# Mutating a minibinder against an Imm1 family immunity protein

The binder covered a stretch of β-strands and neighbouring loops on its target, an Imm1 family immunity protein from Allokutzneria. This surface mixed aromatic, aliphatic and charged side chains and included the target's C-terminus. The 89-residue starting design met it mainly through its third and fourth strands and its second helix.

Target sequence: MTSSTELILTAIIDNRFVYARTEDEKAEVVARVIDVEHPQWTSLLYLWDRPCRSMRAHDVEGNEFPRHQMRVYTSPKDGWGAINFADEEAAWETFNPDVPAEAPPSYFDPGHGTEFDRSATIPLELVRKAVTEFASTGKLPLCVNWQPARLI

Starting binder: MKKIIIKSKQVGKYVLYARLTKDGDEYEVFVEFGKDEDDTFVGQIIVHKKIKKEVYEKLKEIIKEIEEAKSEEELYKILMKLILAIKKR

Here is the predicted structure of the unmutated complex.
């Protein structure tokens, strides 16, 4: 019964905080990240022993976030996406050396048009697998390939 | 002794917030860039990392620019400068 207290998934989706504790709630968050269009924002995900809270959004004295983060870009209409993952050691982006020339850009920040490196674009179903694994482990997913992150 | 430096600026609906922490030999950065919409503000780009001393010293200079920004575009340029410095060895 040690740190087996429930780990809480905090997601920031379309400028709103969402929290999930149960496996069903986590699956719903993953579906929301993957299967909904997010034209302005990537989704941010954290798995922690407490909820993440922002000073401005939660009127708290200080920002409460762990030092890891998953940032997820998805394009369900096109079937592509990309992931940036960072922890205390390093930062990574998904890696697909075989991305087709016709694949659209993947966005690190869609609202400002900041792109991932082209080789970070992976099929959406691989994004789903990786985000699902993260929601369970809070660690770098092993089900996809990674390269050093270009931005952070 | 713990030292904390905070710089923040809002231009229109956009906010850039940076916090640098020195705690002994440990250095940390927290950066939040976001938009205030519908009576809600949520950081849309958040960086929270342990950093090396060299990065900390560089960030101390960069965050001074935050208070002088006069447009969302200037805030975003400062954000990108911070991100690149945080990644730099």
């Amino acid at each position: 019964m040690t740190s087996s207290t429930e780990l809480i998934l905090t997601a920031i989706i379309d400028n709103r905080f969402v929290y999930a504790r149960t496996e069903d709630e986590k699956a719903e968050v993953v579906a929301r990240v993957i299967d909904v269009e997010h034209p302005q924002w990537t989704s941010l995900l954290y798995l922690w022993d407490r909820p993440c809270r922002s000073m401005r959004a939660h009127d708290v004295e200080g920002n409460e976030f762990p030092r890891h983060q998953m940032r997820v870009y998805t394009s369900p209409k096109d079937g592509w996406g990309a992931i940036n993952f960072a922890d205390e050691e390093a930062a990574w982006e998904t890696f697909n050396p075989d991305v087709p020339a016709e694949a659209p850009p993947s966005y690190f920040d869609p609202g400002h048009g900041t792109e991932f490196d082209r080789s970070a674009t992976i099929p959406l179903e691989l994004v789903r697998k990786a985000v699902t694994e993260f929601a369970s482990t809070g660690k770098l997913p092993l089900c996809v390939n990674w390269q050093p992150a270009r931005l952070i | 002794m713990k030292k904390i430096i905070i710089k923040s600026k809002q231009v229109g609906k956009y906010v850039l917030y940076a916090r640098l922490t020195k705690d002994g030999d440990e250095y940390e950065v927290f950066v939040e860039f976001g938009k205030d919409e519908d009576d809600t503000f949520v950081g849309q780009i958040i960086v929270h990392k342990k950093i090396k001393k060299e990065v900390y010293e560089k960030l101390k200079e960069i965050i001074k620019e935050i208070e002088e920004a006069k447009s969302e575009e200037e805030l975003y340029k400062i954000l990108m400068k911070l991100i690149l410095a945080i990644k730099k060895r």

Nothing was measured: all structures and effects on binding were model predictions. A script chose the mutations, and each mutant was built on and compared with the best design so far, called the reference.

## Mutant 1: F30Y and Y76K

F30Y with Y76K ranked worse than the starting design, which remained the reference. In strand 3, binder Phe30 had rested against target Asn63 and Phe65. In helix 2, binder Tyr76 had hydrogen-bonded to target Asp109 and Thr114 and touched His112. Neither new side chain could be placed reliably, so it was uncertain what became of those contacts.

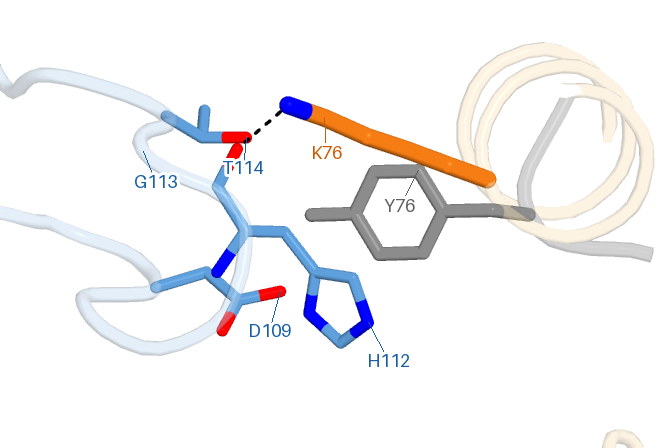
Y76K beside target Asp109, His112 and Thr114, with the old side chain gray, the new one orange and target residues blue. Here and below, any dashes link polar atoms that lie close in one sampled model; the text goes by what most predictions agree on, which may be fewer bonds.

## Mutant 2: S8E and F33Y

S8E with F33Y was predicted to improve binding and became the reference. Ser8 in binder strand 1 had no stable partner, whereas Glu8 formed a salt bridge with target Arg56. Binder Tyr33 kept the ring contact with target His112 and added a hydrogen bond. Either gain may have outweighed the two links lost, from binder Lys50 to target Glu88 and from binder Glu72 to target His112.

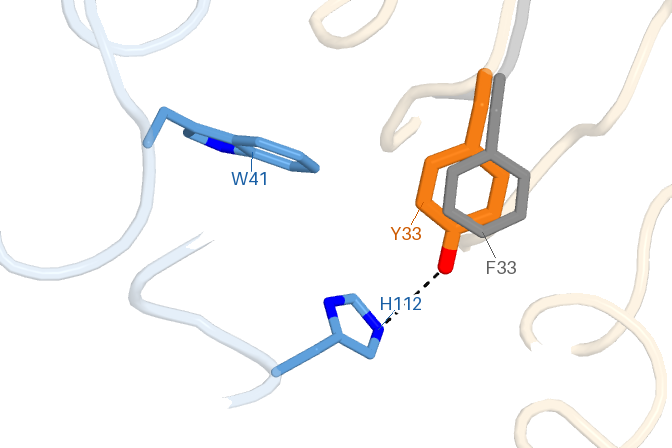
F33Y with target Trp41 and His112.

## Mutant 3: H48Y and I83L

Combining H48Y and I83L left the ranking about level, and the reference stood. In strand 4, Tyr48 traded histidine's hydrogen bond to the target Phe65 backbone for one to target Arg67, while lying against both residues. In helix 2, Ile83 had contacted target Leu151 and Ile152, but Leu83 only grazed Phe108 and Leu151. Binder Leu84 picked up target Leu151, so gains and losses may have cancelled.

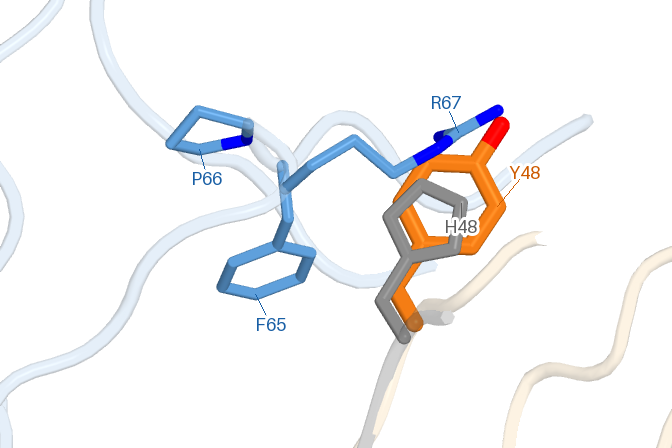
H48Y with target Phe65, Pro66 and Arg67.

## Mutant 4: V15D and K35R

V15D with K35R was predicted to impair binding and was dropped. In strand 2, Asp15 replaced valine's packing against target Arg56 with a salt bridge. In strand 3, Arg35 stayed against target Trp41 and added a hydrogen bond to Gln40. These apparently favorable contacts did not explain the result.

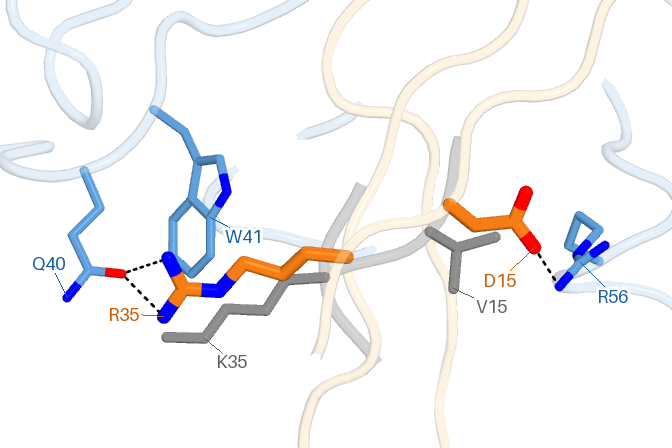
K35R and V15D with target Gln40, Trp41 and Arg56.

## Mutant 5: V42Y, G43T and K50R

V42Y, G43T and K50R, all in strand 4, together made no clear difference and were not kept. Binder Val42 had touched target Ile12, Asn15 and Phe17, of which Tyr42 retained only Asn15. Binder Thr43 leaned on target Ile12, which glycine had scarcely reached, and binder Arg50 formed a salt bridge with target Glu88. These gains possibly offset the lost packing.

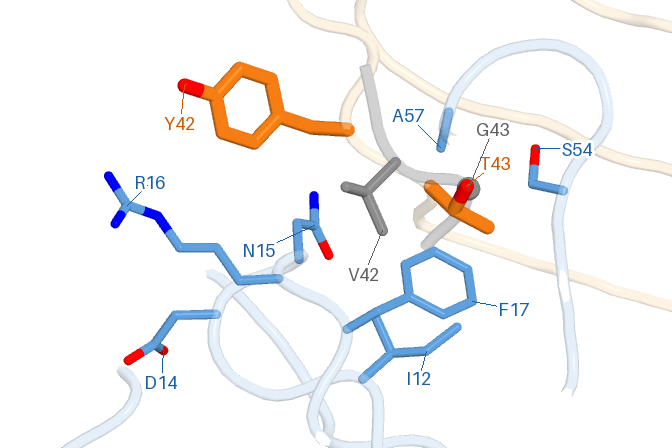
V42Y and G43T with target residues including Ile12, Asn15 and Phe17.

## Mutant 6: V42Y, K49M and K50R

The mutant carrying V42Y, K49M and K50R ranked better, and all three mutations went forward. Binder Tyr42 only brushed target Asn15, while Arg50 again paired with target Glu88 despite the nearby positive charge of target Arg67. Binder Lys49 had hardly met the target, but Met49 settled against target Ala86. Binder Arg89 also gained hydrogen bonds to the target backbone at Asp87 and Ala90. Comparison with mutant 5 suggested a benefit from methionine's nonpolar chain, although the two also differed at position 43.

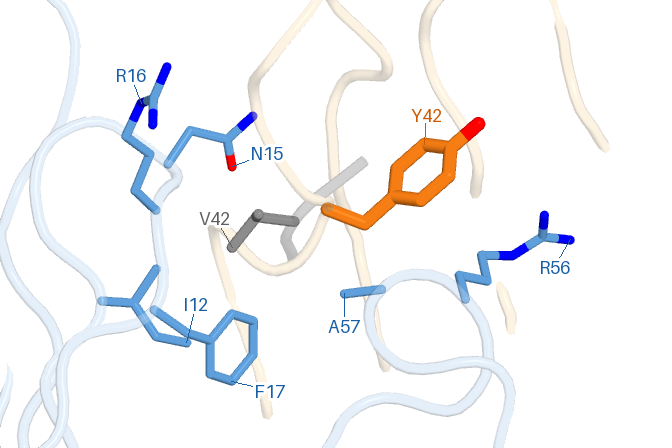
V42Y with target residues including Ile12, Asn15, Arg16 and Phe17.

## Mutant 7: I46P and I83L

Predicted binding improved with I46P and I83L, making this the reference. In strand 4, Pro46 kept isoleucine's contact with target Phe65 and its backbone hydrogen bond to Gln69, and added target Ile12 and Leu44. Its compact ring appeared to suit this hydrophobic patch. Binder Leu83 now lay against target Phe108 and Leu151 and made a main-chain hydrogen bond with Ile152. The same leucine had made little contact in mutant 3, so its fit seemed to depend on the rest of the binder.

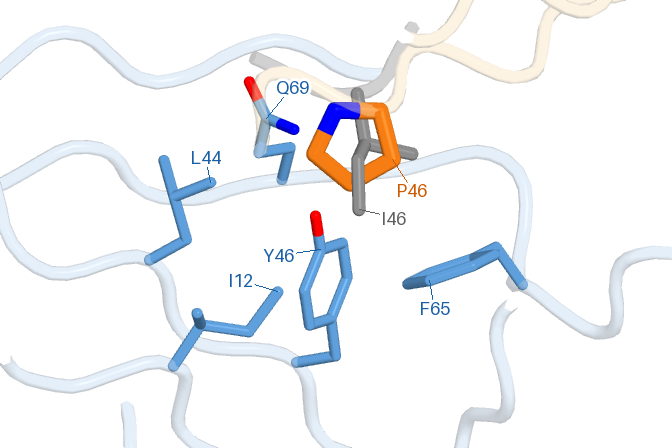
I46P with target Ile12, Leu44, Tyr46, Phe65 and Gln69.

## Mutant 8: G43T

G43T alone ranked better and was retained. Binder Gly43 had only skimmed target Asn15, whereas Thr43 touched target Phe17 and hydrogen-bonded to Ser54. Threonine offers both a methyl and a hydroxyl, which probably suited this mixed surface. In mutant 5, among different neighbours, it had contacted target Ile12 instead, with no net gain.

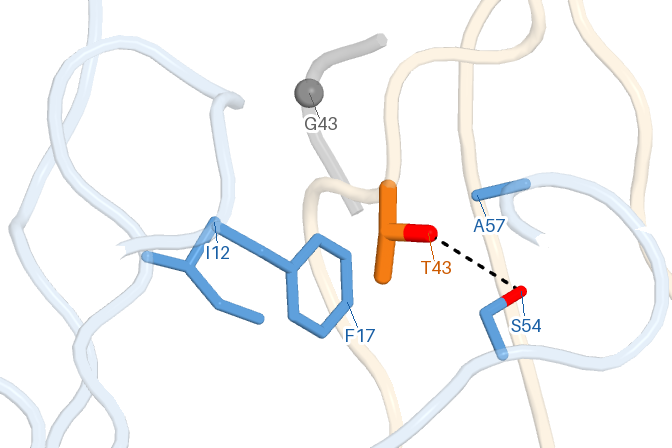
G43T with target Ile12, Phe17, Ser54 and Ala57, the old binder overlaid on the new pose.

## Mutant 9: D36Y, Q44A and H48Y

Together, D36Y, Q44A and H48Y ranked worse and were discarded. In strand 3, Tyr36 exchanged a salt bridge with target Arg56 for packing. In strand 4, Ala44 still touched target Trp41 but lacked Gln44's backbone hydrogen bond to target Arg71. Binder Tyr48 again gave up the bond to the target Phe65 backbone, and binder Pro46 lost its bond to target Gln69. Losing these backbone links was a plausible cause, but no single mutation could be blamed.

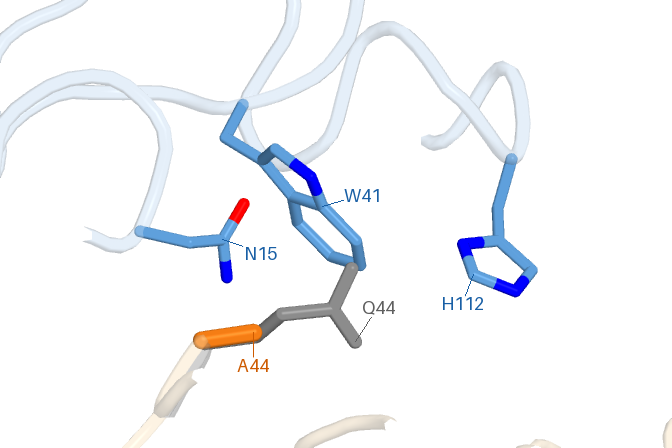
Q44A with target Asn15, Trp41 and His112.

## Mutant 10: P46L and Y76R

P46L with Y76R was predicted to impair binding greatly, so the reference stayed. Binder Leu46 held on to target Phe65 and Gln69 but lost Leu44, and binder Thr43 lost both its partners, suggesting a disturbed strand 4. Binder Arg76 replaced tyrosine's packing and hydrogen bond at target Asp109 with a salt bridge, keeping target His112 and Thr114. Either mutation could have contributed to the drop.

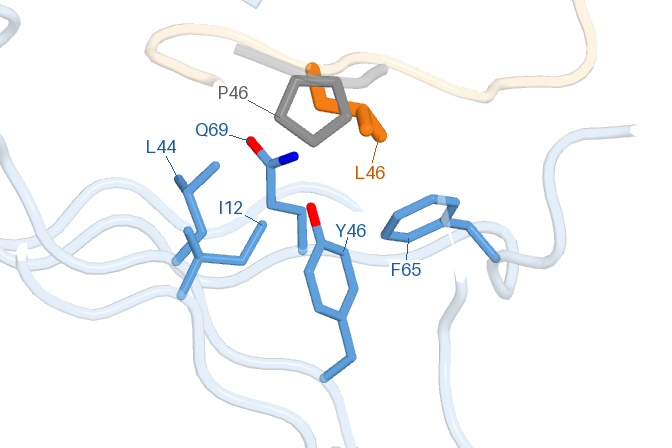
P46L with target Ile12, Leu44, Tyr46, Phe65 and Gln69.

## Mutant 11: Y14L, F41M and Q44V

The combination of Y14L, F41M and Q44V ranked worse and was set aside. In strand 2, Tyr14 had rested on target His112, which Leu14 hardly reached. In strand 4, Met41 kept target Arg56 but lost Ala57. Binder Val44, like alanine before it, retained target Trp41 without the backbone bond to Arg71. All three sites lost contact and may have shared the cost.

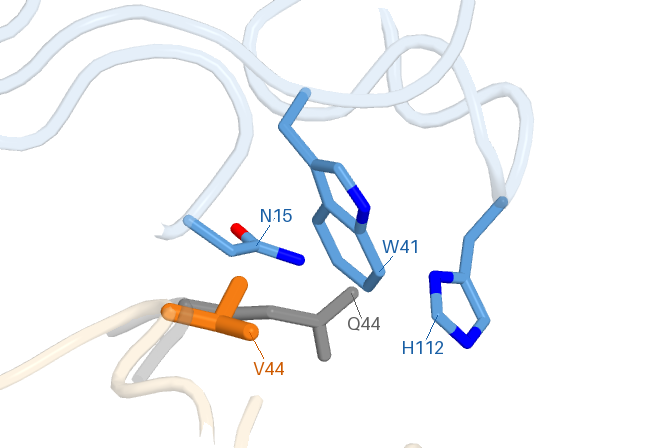
Q44V with target Asn15, Trp41 and His112.

## Mutant 12: Q44W and K87F

Q44W with K87F ranked far worse, and neither was kept. Binder Trp44 reached target Trp41, Asp109 and His112, but the backbone bond to Arg71 again disappeared. In helix 2, Lys87 had lain along target Ala149 to Ile152, hydrogen-bonding to the Ala149 backbone. Phe87 instead touched target Ala86, Ala91 and Ile152. Binder Val47 and Leu83 also lost contacts with the target's C-terminus, so the bulky rings may have unsettled that region.

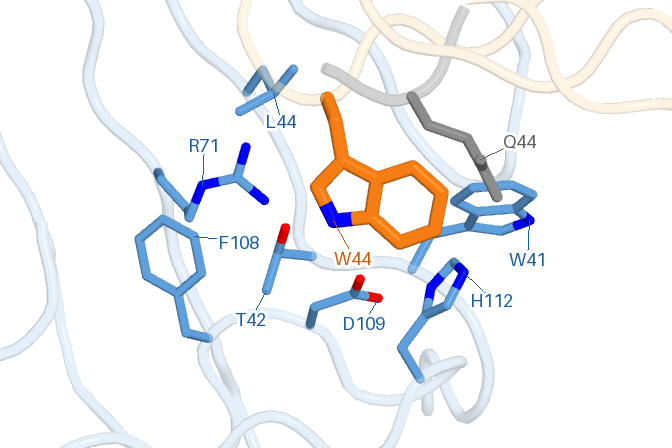
Q44W with target residues including Trp41, Arg71, Asp109 and His112.

## Mutant 13: E68K

E68K left predicted binding essentially unchanged and was not adopted. Neither side chain at this helix 1 position made lasting contact with the target, which probably explained why charge reversal was tolerated.

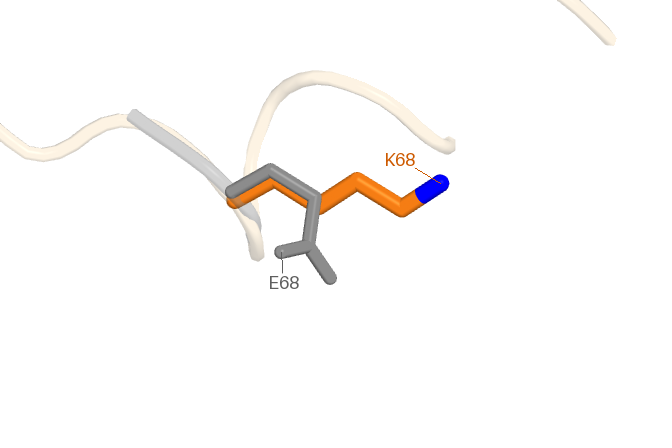
E68K, with no target residue near enough to draw.

## Mutant 14: L83E

L83E was predicted to impair binding, and leucine stayed. Binder Glu83 gained a salt bridge with target Arg71 and touched Phe108 and Ile152, but lost Leu151 and the main-chain bond with Ile152. Binder Gln44 also lost its backbone bond to target Arg71. The ion pair apparently did not repay placing a charge among hydrophobic residues.

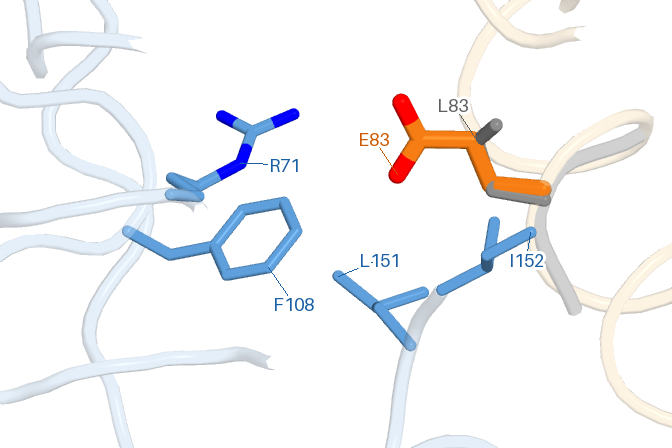
L83E with target Arg71, Phe108, Leu151 and Ile152.

## Mutant 15: R19E and D36Y

R19E with D36Y ranked better and became the reference. In strand 2, Arg19 had no regular partner, and Glu19 only grazed target Asn63. Binder Tyr36 replaced the salt bridge to target Arg56 with both packing and a hydrogen bond, while binder Lys35 regained target Trp41. Tyrosine can suit arginine through both ring and hydroxyl, but it had lacked this hydrogen bond in mutant 9, and its effect was not separated from that of R19E.

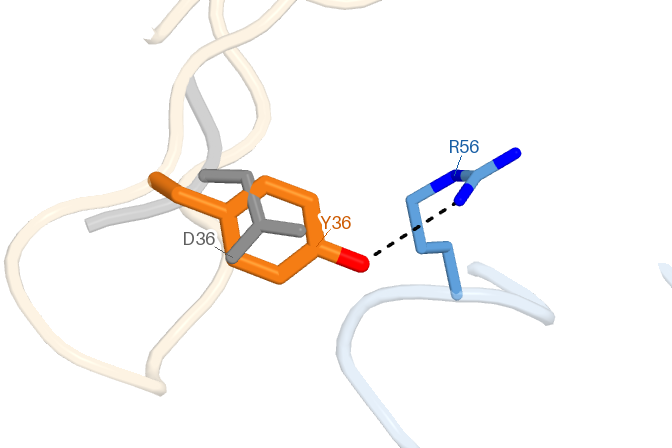
D36Y with target Arg56.

## The final design and what the target wants

Mutant 15 was the best design overall and ranked far better than the start, with a confidently predicted interface. It carried S8E, R19E, F33Y, D36Y, V42Y, G43T, I46P, K49M, K50R and I83L.

Final binder: MKKIIIKEKQVGKYVLYAELTKDGDEYEVFVEYGKYEDDTFYTQIPVHMRIKKEVYEKLKEIIKEIEEAKSEEELYKILMKLLLAIKKR

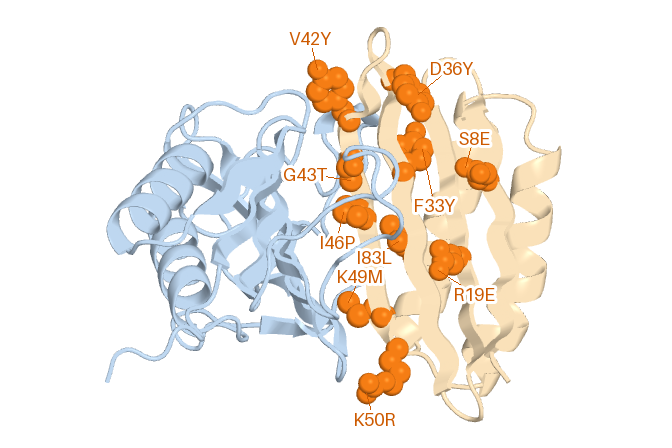
The final complex, with the target pale blue, the binder pale orange and side chains changed from the start as orange spheres.

The predictions favored an interface centred on binder strand 4. It placed a small threonine at 43 against target Phe17, glutamine at 44 with its backbone bond to target Arg71, and a compact proline at 46 against target Leu44 and Phe65. Nonpolar Met49 and positive Arg50 extended the strand's contacts to target Ala86 and Glu88.

In helix 2, the favored residues were Tyr76 beside target Asp109, and hydrophobic Leu83 and long, hydrogen-bonding Lys87 along the target's C-terminus. Elsewhere, binder Glu8 and Tyr36 offered target Arg56 a negative charge and an aromatic ring, and binder Tyr14 and Tyr33 met target His112. Of the gains, only G43T was isolated, so the rest were supported as combinations.

The predictions argued against glutamate at binder position 83. They also disfavored combinations that replaced Gln44, Pro46 or Lys87, or put a positive charge at 76. A new salt bridge did not rescue predicted binding when existing packing or backbone hydrogen bonds were lost with it in mutants 4, 10 and 14.